Mutations in a minibinder against a Bradyrhizobium tetratricopeptide repeat protein

Target sequence: MAAHEYLMGRAAETEGHILEALRLSPRDIVAHVWMHYVGAAKMLLGADAEAAGWLRRSIEANRNFSLAHFWLASALGLLGALDEARTAAKAGLALDPDFTIRRVRSTRRGNHPKVLAGRARLCEGLRMAGVPEG

Starting binder sequence: MSIEERILDLFERLIDVVETDDDEEFERIYDELDRLVDEFFDEARRRSGNKLFVDFMKFLVKGNMRLGGDFGSRQYFEVARDVFIVPVLSQ

Predicted starting complex, target first:
């Protein structure tokens, strides 16, 4: 199953499932991972503003996961919020200075048309946010 | 070696290979890890008094593995490994 199909099937999980998972230690790992996953799924569905909301919540739960900053940068770039997008990209690059758009564009498994489209969207937003092409 | 130890070993090997050009080794490790993760969580689900928690943890581990495969980022596999540890430690 491609990641977008798995993500789309789970993106509508209720807040109740999050609250249950958060009661089961370690809370920070579970919370930021779930919020990031929802944000990524929303972006793959084209809901960039909603995705940015979830990604900000993910970052608030764990500021040290560089990919959350890069997905947020992409979402903000696609929304045209370029100053905020650049700020998010700089935060991601501070955590992972070697990150490039090429790292995302190089695929090992994602040949499904929706994954290809989603990766292309993510990469365009990263470009708008000023992430190096590589 | 237990299934848990084998899974953790495969995560480390996958993380080491994901950003190399050894696509054949990556695919072999990914496929074995994916199978063992399913096997682990299926057994964990059968034994669990909280199946909703087990299902949710499997969802997070598998989702991050798929993101790592689809977007080529080692950090997703690091997160998947870290999320996997949670059910192990809670036993």
């Amino acid at each position: 199953m491609a990641a977008h199909e798995y993500l789309m099937g789970r993106a509508a999980e209720t807040e109740g499932h999050i609250l249950e998972a958060l009661r089961l230690s370690p809370r920070d790992i579970v919370a930021h991972v779930w919020m990031h996953y929802v944000g990524a799924a929303k972006m793959l569905l084209g809901a960039d503003a909603e995705a940015a909301g979830w990604l900000r919540r993910s970052i608030e739960a764990n500021r040290n996961f560089s990919l959350a900053h890069f997905w947020l940068a992409s979402a903000l770039g696609l929304l045209g919020a370029l100053d905020e997008a650049r700020t998010a990209a700089k935060a991601g690059l501070a955590l992972d200075p070697d990150f490039t758009i090429r790292r995302v564009r190089s695929t090992r498994r994602g040949n499904h048309p929706k994954v290809l489209a989603g990766r292309a969207r993510l990469c365009e937003g990263l470009r708008m946010a000023g992430v190096p092409e590589g | 070696m237990s299934i848990e130890e084998r899974i953790l070993d495969l995560f480390e090997r996958l993380i080491d290979v994901v950003e190399t050009d050894d696509d054949e080794e990556f695919e072999r490790i990914y496929d074995e890890l994916d199978r063992l993760v399913d096997e682990f969580f299926d057994e964990a689900r059968r034994r669990s008094g909280n199946k909703l928690f087990v299902d949710f943890m499997k969802f997070l581990v598998k989702g991050n593995m798929r993101l790592g495969g689809d977007f080529g980022s080692r950090q997703y596999f690091e997160v998947a490994r870290d999320v996997f540890i949670v059910p192990v430690l809670s036993q």

The target, a tetratricopeptide repeat protein from Bradyrhizobium, presents hydrophobic side chains such as V30, W34, F65 and L67, along with the arginines R103, R108, R109 and R119. The 91-residue binder meets the hydrophobic surface with helices 3 and 4, while helix 2 and the loop before it face the target's R108 and R109. All structures and outcomes here are computed predictions, and none comes from an assay. Mutations always refer to the binder.

Step 1. Were the binder to carry G63->I, how would it be expected to fare relative to the starting design?

Prediction: Likely far worse, so the start remains the running best. G63, in helix 3, grazes the target's Y6 and Y37. Isoleucine finds no lasting contact, and the binder adopts a different pose. A bulky, branched side chain probably cannot fit where glycine lets the helix lie close.

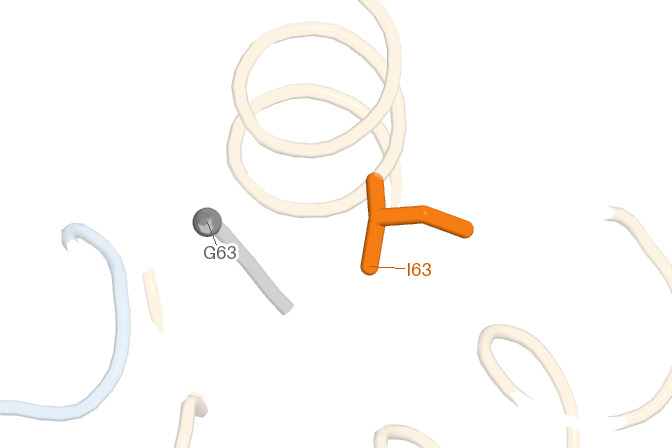
G63->I, with the old binder laid onto the new pose and no target residue near enough to draw; close-ups show the old side chain in gray, the new in orange and target residues in blue. Dashes in these pictures mark polar contacts in a single prediction; the text goes by what most predictions agree on, which may be fewer bonds.

Step 2. Does S73->E strengthen predicted binding?

Prediction: Yes, and the variant becomes the running best. This loop residue keeps its packing against the target's L67 and adds a salt bridge to the target's R103. Glutamate offers reach and negative charge that serine lacks, which plausibly explains the gain. Elsewhere, binder D70 settles against target G110, and binder E27 stops packing against target R109.

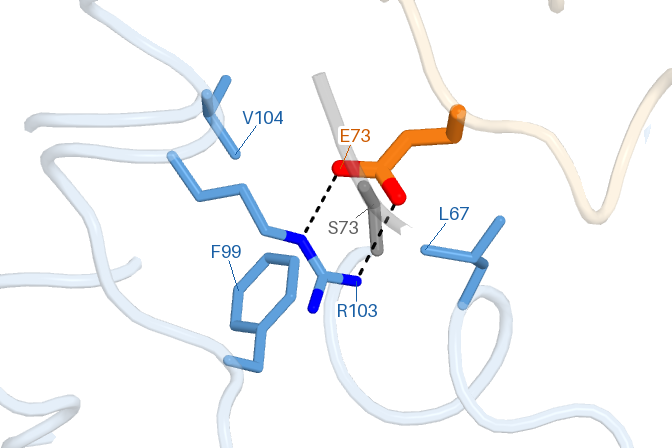
S73->E, with target residues L67, F99, R103 and V104.

Step 3. What is the net effect on modelled binding when the running best takes D82->N?

Prediction: A large net loss, and the variant is set aside. Neither side chain at this helix 4 position holds a contact with the target. Other binder residues even gain interactions, including a hydrogen bond from Q75 to the target's D96, so the contacts do not explain the loss.

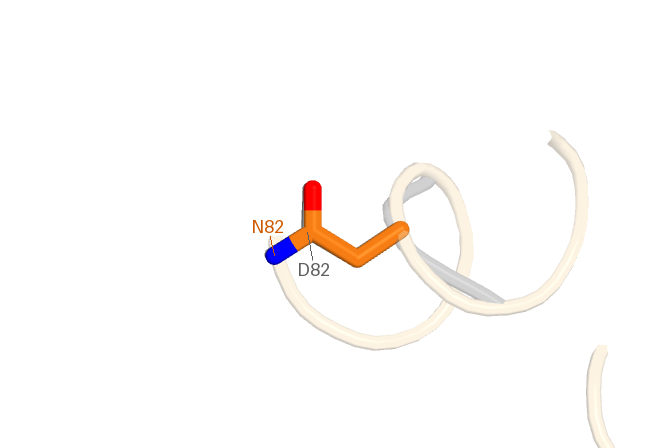
D82->N, with the old binder laid onto the new pose and no target residue near enough to draw.

Step 4. Does the G69->K variant lose or gain predicted affinity?

Prediction: It gains affinity and is carried forward. G69, in helix 3, only brushes the target's R109 and G110, and lysine adds just a light touch on T107 in the same loop. The contacts offer no clear cause, though replacing a flexible glycine may steady the helix.

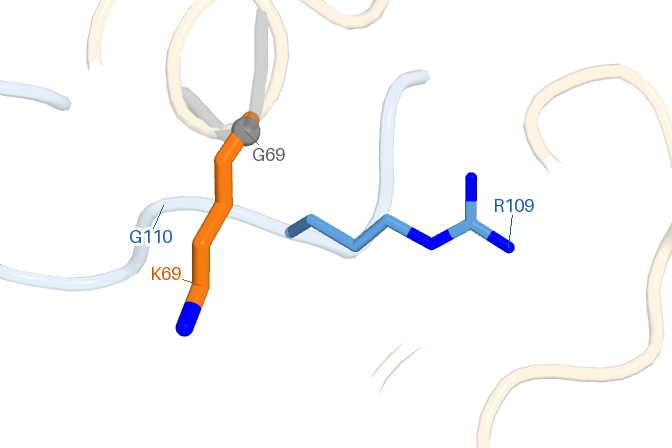
G69->K, with target residues R109 and G110 and the old binder laid onto the new pose.

Step 5. Were the binder to carry F56->E, how would it fare relative to the running best?

Prediction: Likely on par, so F56 stays. In helix 3, phenylalanine rests against the target's I18, A21 and W34, and glutamate keeps A21 and W34. Binder F59, L60 and F71 gain packing, while binder D23 loses its salt bridge to target R108. The added packing may make up for the missing ring.

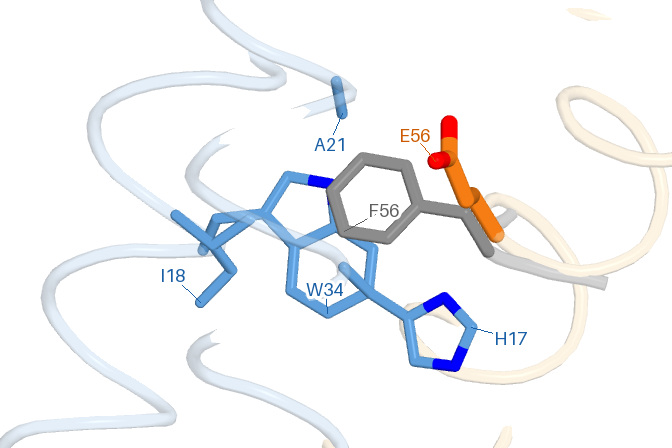
F56->E, with target residues H17, I18, A21 and W34.

Step 6. Is D70->E expected to strengthen binding?

Prediction: No, binding gets weaker, and D70 stays. At this helix 3 position, glutamate preserves the packing with target V115 and the backbone hydrogen bond to target R119, but loses target G110. Binder F59 and V86 also shed contacts. Since the charge is unchanged, the extra length may fit less well in this design.

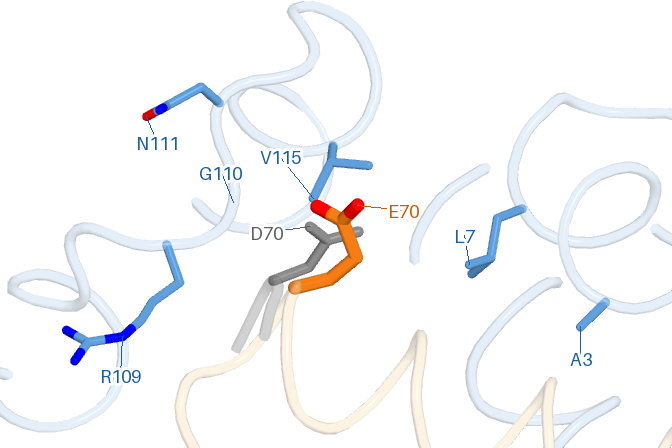
D70->E, with target residues including R109, G110, N111 and V115.

Step 7. What is the computed net effect of D82->N now that the running best carries K69?

Prediction: No net effect, and the running best is unchanged. Aspartate has no lasting target contact, and asparagine merely skims the target's I29. The contrast with step 3 suggests that a mutation's outcome can depend on the rest of the sequence.

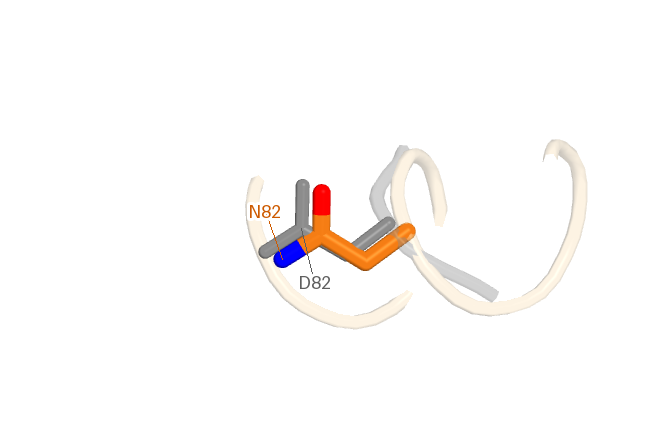
D82->N, with no target residue near enough to draw.

Step 8. Does the D22->E/D23->Q/F71->K variant lose or gain modelled affinity?

Prediction: It loses a great deal and is dropped. In the running best, loop residue D22 grazes target R109, D23 in helix 2 forms salt bridges with target R108 and R109, and F71 in helix 3 lies against target W71, R119 and L122. The variant cannot be placed reliably on the target, so its contacts are unknown. Removing a paired charge could hurt, as could putting lysine into a largely hydrophobic patch beside an arginine, but neither effect is isolated.

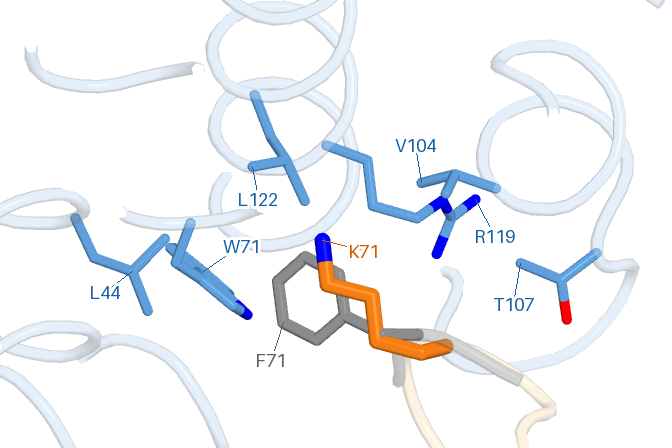
F71->K, with target residues including W71, R119 and L122 and the variant laid onto the earlier design's pose.

Step 9. How would a binder carrying Q75->G fare against the target?

Prediction: Likely worse than the running best, which keeps Q75. From helix 4, glutamine packs against the target's F65 and L67 and hydrogen bonds to its S66. Glycine loses the bond and most of the packing, a likely cause of the decline, and may also loosen the helix.

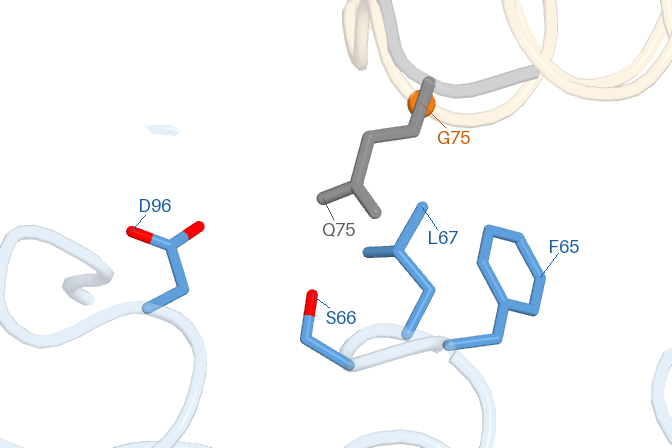
Q75->G, with target residues F65, S66, L67 and D96.

Step 10. Does V79->A strengthen computed binding?

Prediction: No, binding stays about the same, and the variant is not kept. V79, in helix 4, sits against the target's V33 and F65, whereas alanine only just reaches V33. Binder D82 gains packing with target I29, while binder F53, F59 and R66 lose contacts. Valine's extra bulk appears dispensable.

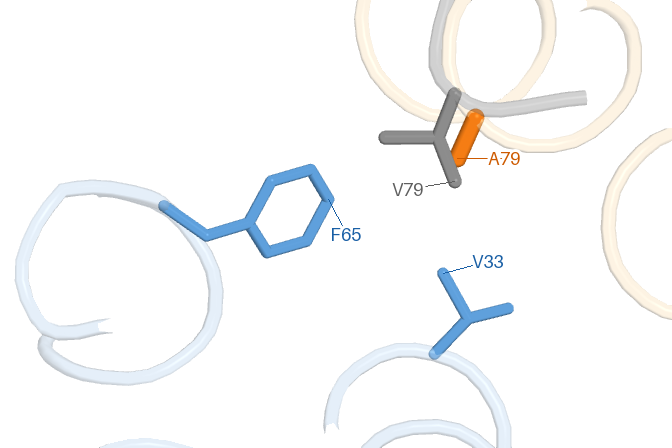
V79->A, with target residues V33 and F65.

Step 11. What is the net effect of N64->T on predicted binding?

Prediction: Essentially none, so the running best stands. N64, in helix 3, lightly touches the target's V33, and threonine is similarly loose against its V33 and Y37. Elsewhere, binder V17 gains a backbone hydrogen bond to target R109, while binder F59 and R66 lose packing. Such shifts may cancel out.

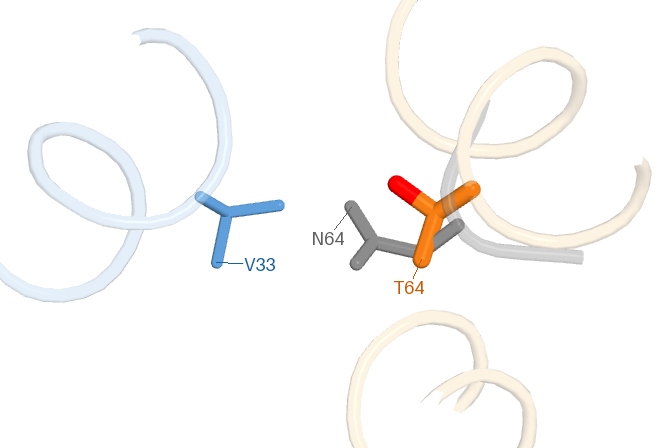
N64->T, with target residue V33.

Step 12. Is the N64->T/V79->A/D82->N variant expected to lose or gain affinity?

Prediction: It gains affinity, and all three mutations are carried forward. Binder T64 now packs against target V33, as does binder L60. A79 keeps target F65 while giving up V33, and N82 skims target I29. None of these mutations helps alone, so they appear to cooperate, perhaps because a smaller residue at 79 lets helix 3 settle onto V33.

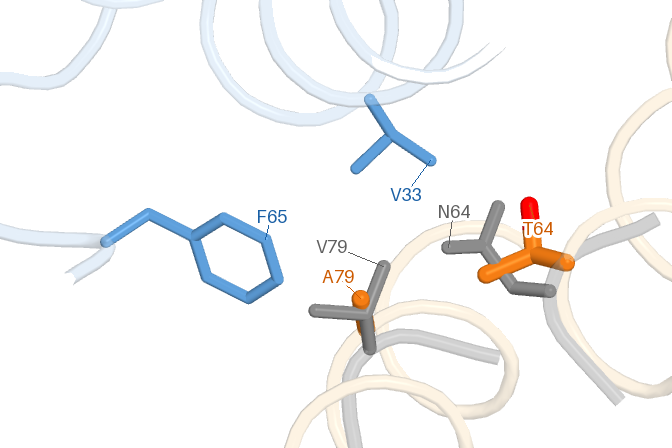
V79->A and N64->T, with target residues V33 and F65.

Step 13. Were the binder to carry D70->Q, how would it compare with the running best?

Prediction: Likely on par, and D70 is retained. Like glutamate in step 6, glutamine keeps target V115 and the backbone hydrogen bond to target R119 while losing target G110. Neither the negative charge nor the G110 contact seems essential here, so that contact alone is a doubtful explanation for the earlier loss.

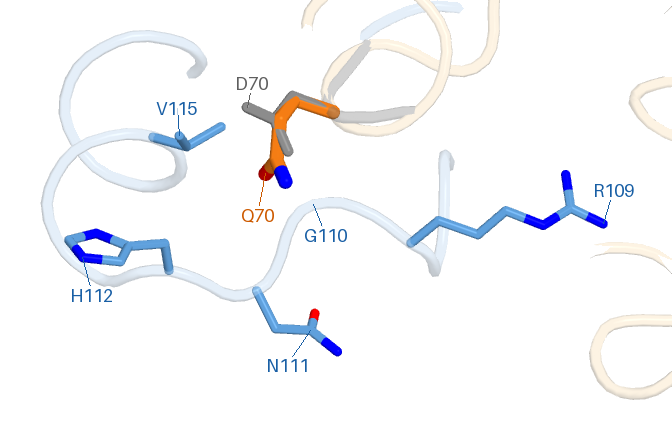
D70->Q, with target residues including G110 and V115 and the old binder laid onto the new pose.

Step 14. Does V17->E strengthen modelled binding?

Prediction: No, binding stays about the same, and V17 remains. Either residue at this helix 1 position only grazes the target's R109. No salt bridge forms, which suggests that simply placing an acid near an arginine is not enough.

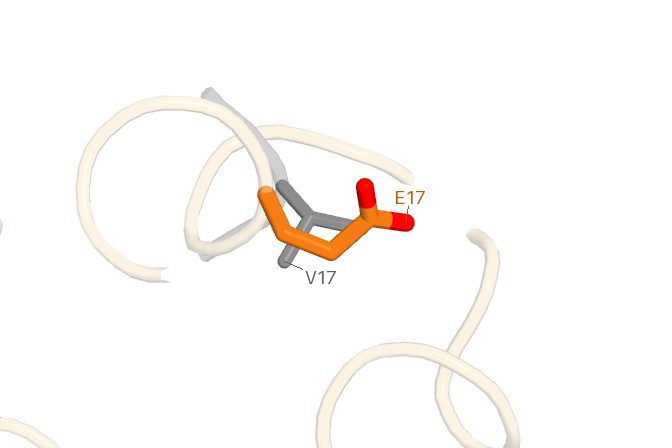
V17->E, with no target residue near enough to draw.

Step 15. What net effect on binding is expected from F26->Y?

Prediction: No net effect, so F26 stays. Both rings lie against the target's R109 from helix 2, although binder D70 loses its packing with target G110 in the variant. An aromatic face suits arginine's flat, charged end, and the added hydroxyl seems to contribute little.

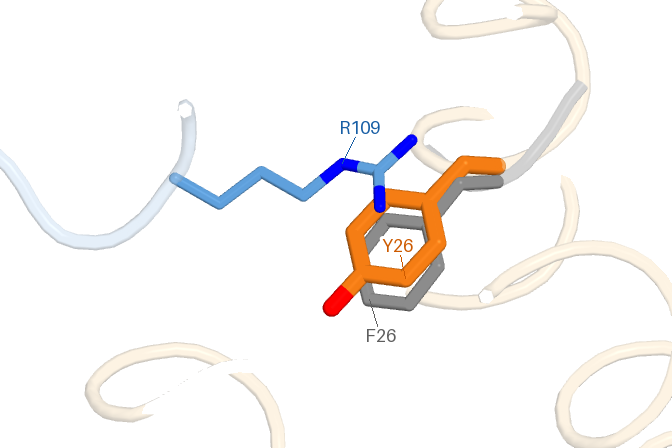
F26->Y, with target residue R109.

Step 16. Does the F26->Q/R66->M/A79->F variant lose or gain computed affinity?

Prediction: It loses heavily and is set aside. M66, in helix 3, reaches the target's A3, H4 and L7, where arginine has no lasting contact, and F79 adds the target's H32 and V33 to F65. However, Q26 scarcely meets target R109, binder D23 loses its salt bridge to that arginine, and binder T64 comes off target V33. The weaker hold on R109 or crowding near V33 may outweigh the new packing, but no single mutation can be blamed.

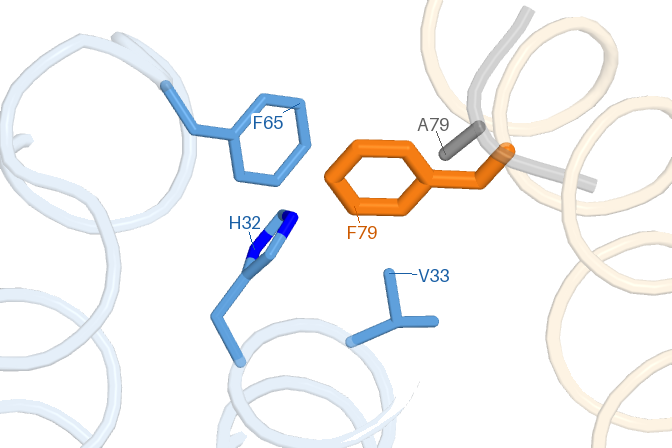
A79->F, with target residues H32, V33 and F65.

Step 17. How would a binder carrying F53->L fare relative to the running best?

Prediction: Likely on par, so F53 is kept. This helix 3 phenylalanine only brushes the target's S25, and leucine makes no persistent contact. There is probably little to lose at such a peripheral position.

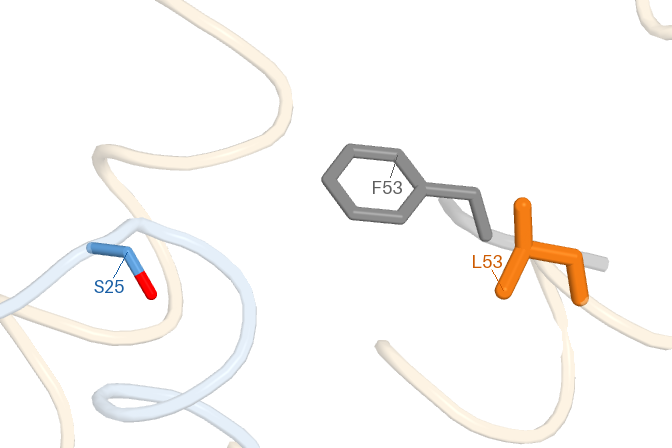
F53->L, with target residue S25.

The best design overall is that of step 12. It carries N64->T/G69->K/S73->E/V79->A/D82->N and is predicted to bind far better than the start, with a confidently modelled interface.

Final binder sequence: MSIEERILDLFERLIDVVETDDDEEFERIYDELDRLVDEFFDEARRRSGNKLFVDFMKFLVKGTMRLGKDFGERQYFEAARNVFIVPVLSQ

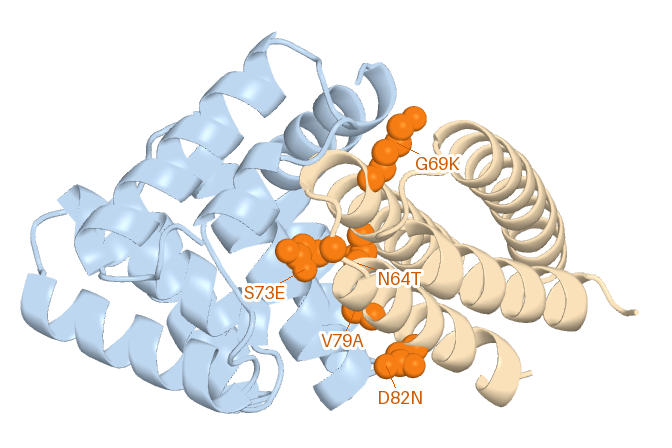
The final complex, with the target in pale blue, the binder in pale orange and the side chains that differ from the start as orange spheres.

The predictions favor a binder that combines hydrophobic packing with acids placed to pair with the target's arginines. Binder E73 pairs with R103, D21 with R108, and D23 with R108 and R109, while an aromatic ring at binder position 26 lies against R109. Of these acids, only E73 is tested alone.

On helix 3, binder F59, L60 and L67 cover the target's surface around V33, W34 and Y37, and binder F71 meets the target's W71 and L122. On helix 4, binder Q75 and Y76 combine packing against the target's F65 and L67 with hydrogen bonds. The predictions also favor glycine at binder position 63, lysine over glycine at 69, and T64, A79 and N82 as a set. Binder positions 17, 53 and 56 tolerate the substitutions tried.

They disfavor isoleucine at 63, glutamate at 70 and glycine at 75, as well as the combinations that remove D23 and F71 together or trade the ring at 26 for new packing at 66 and 79.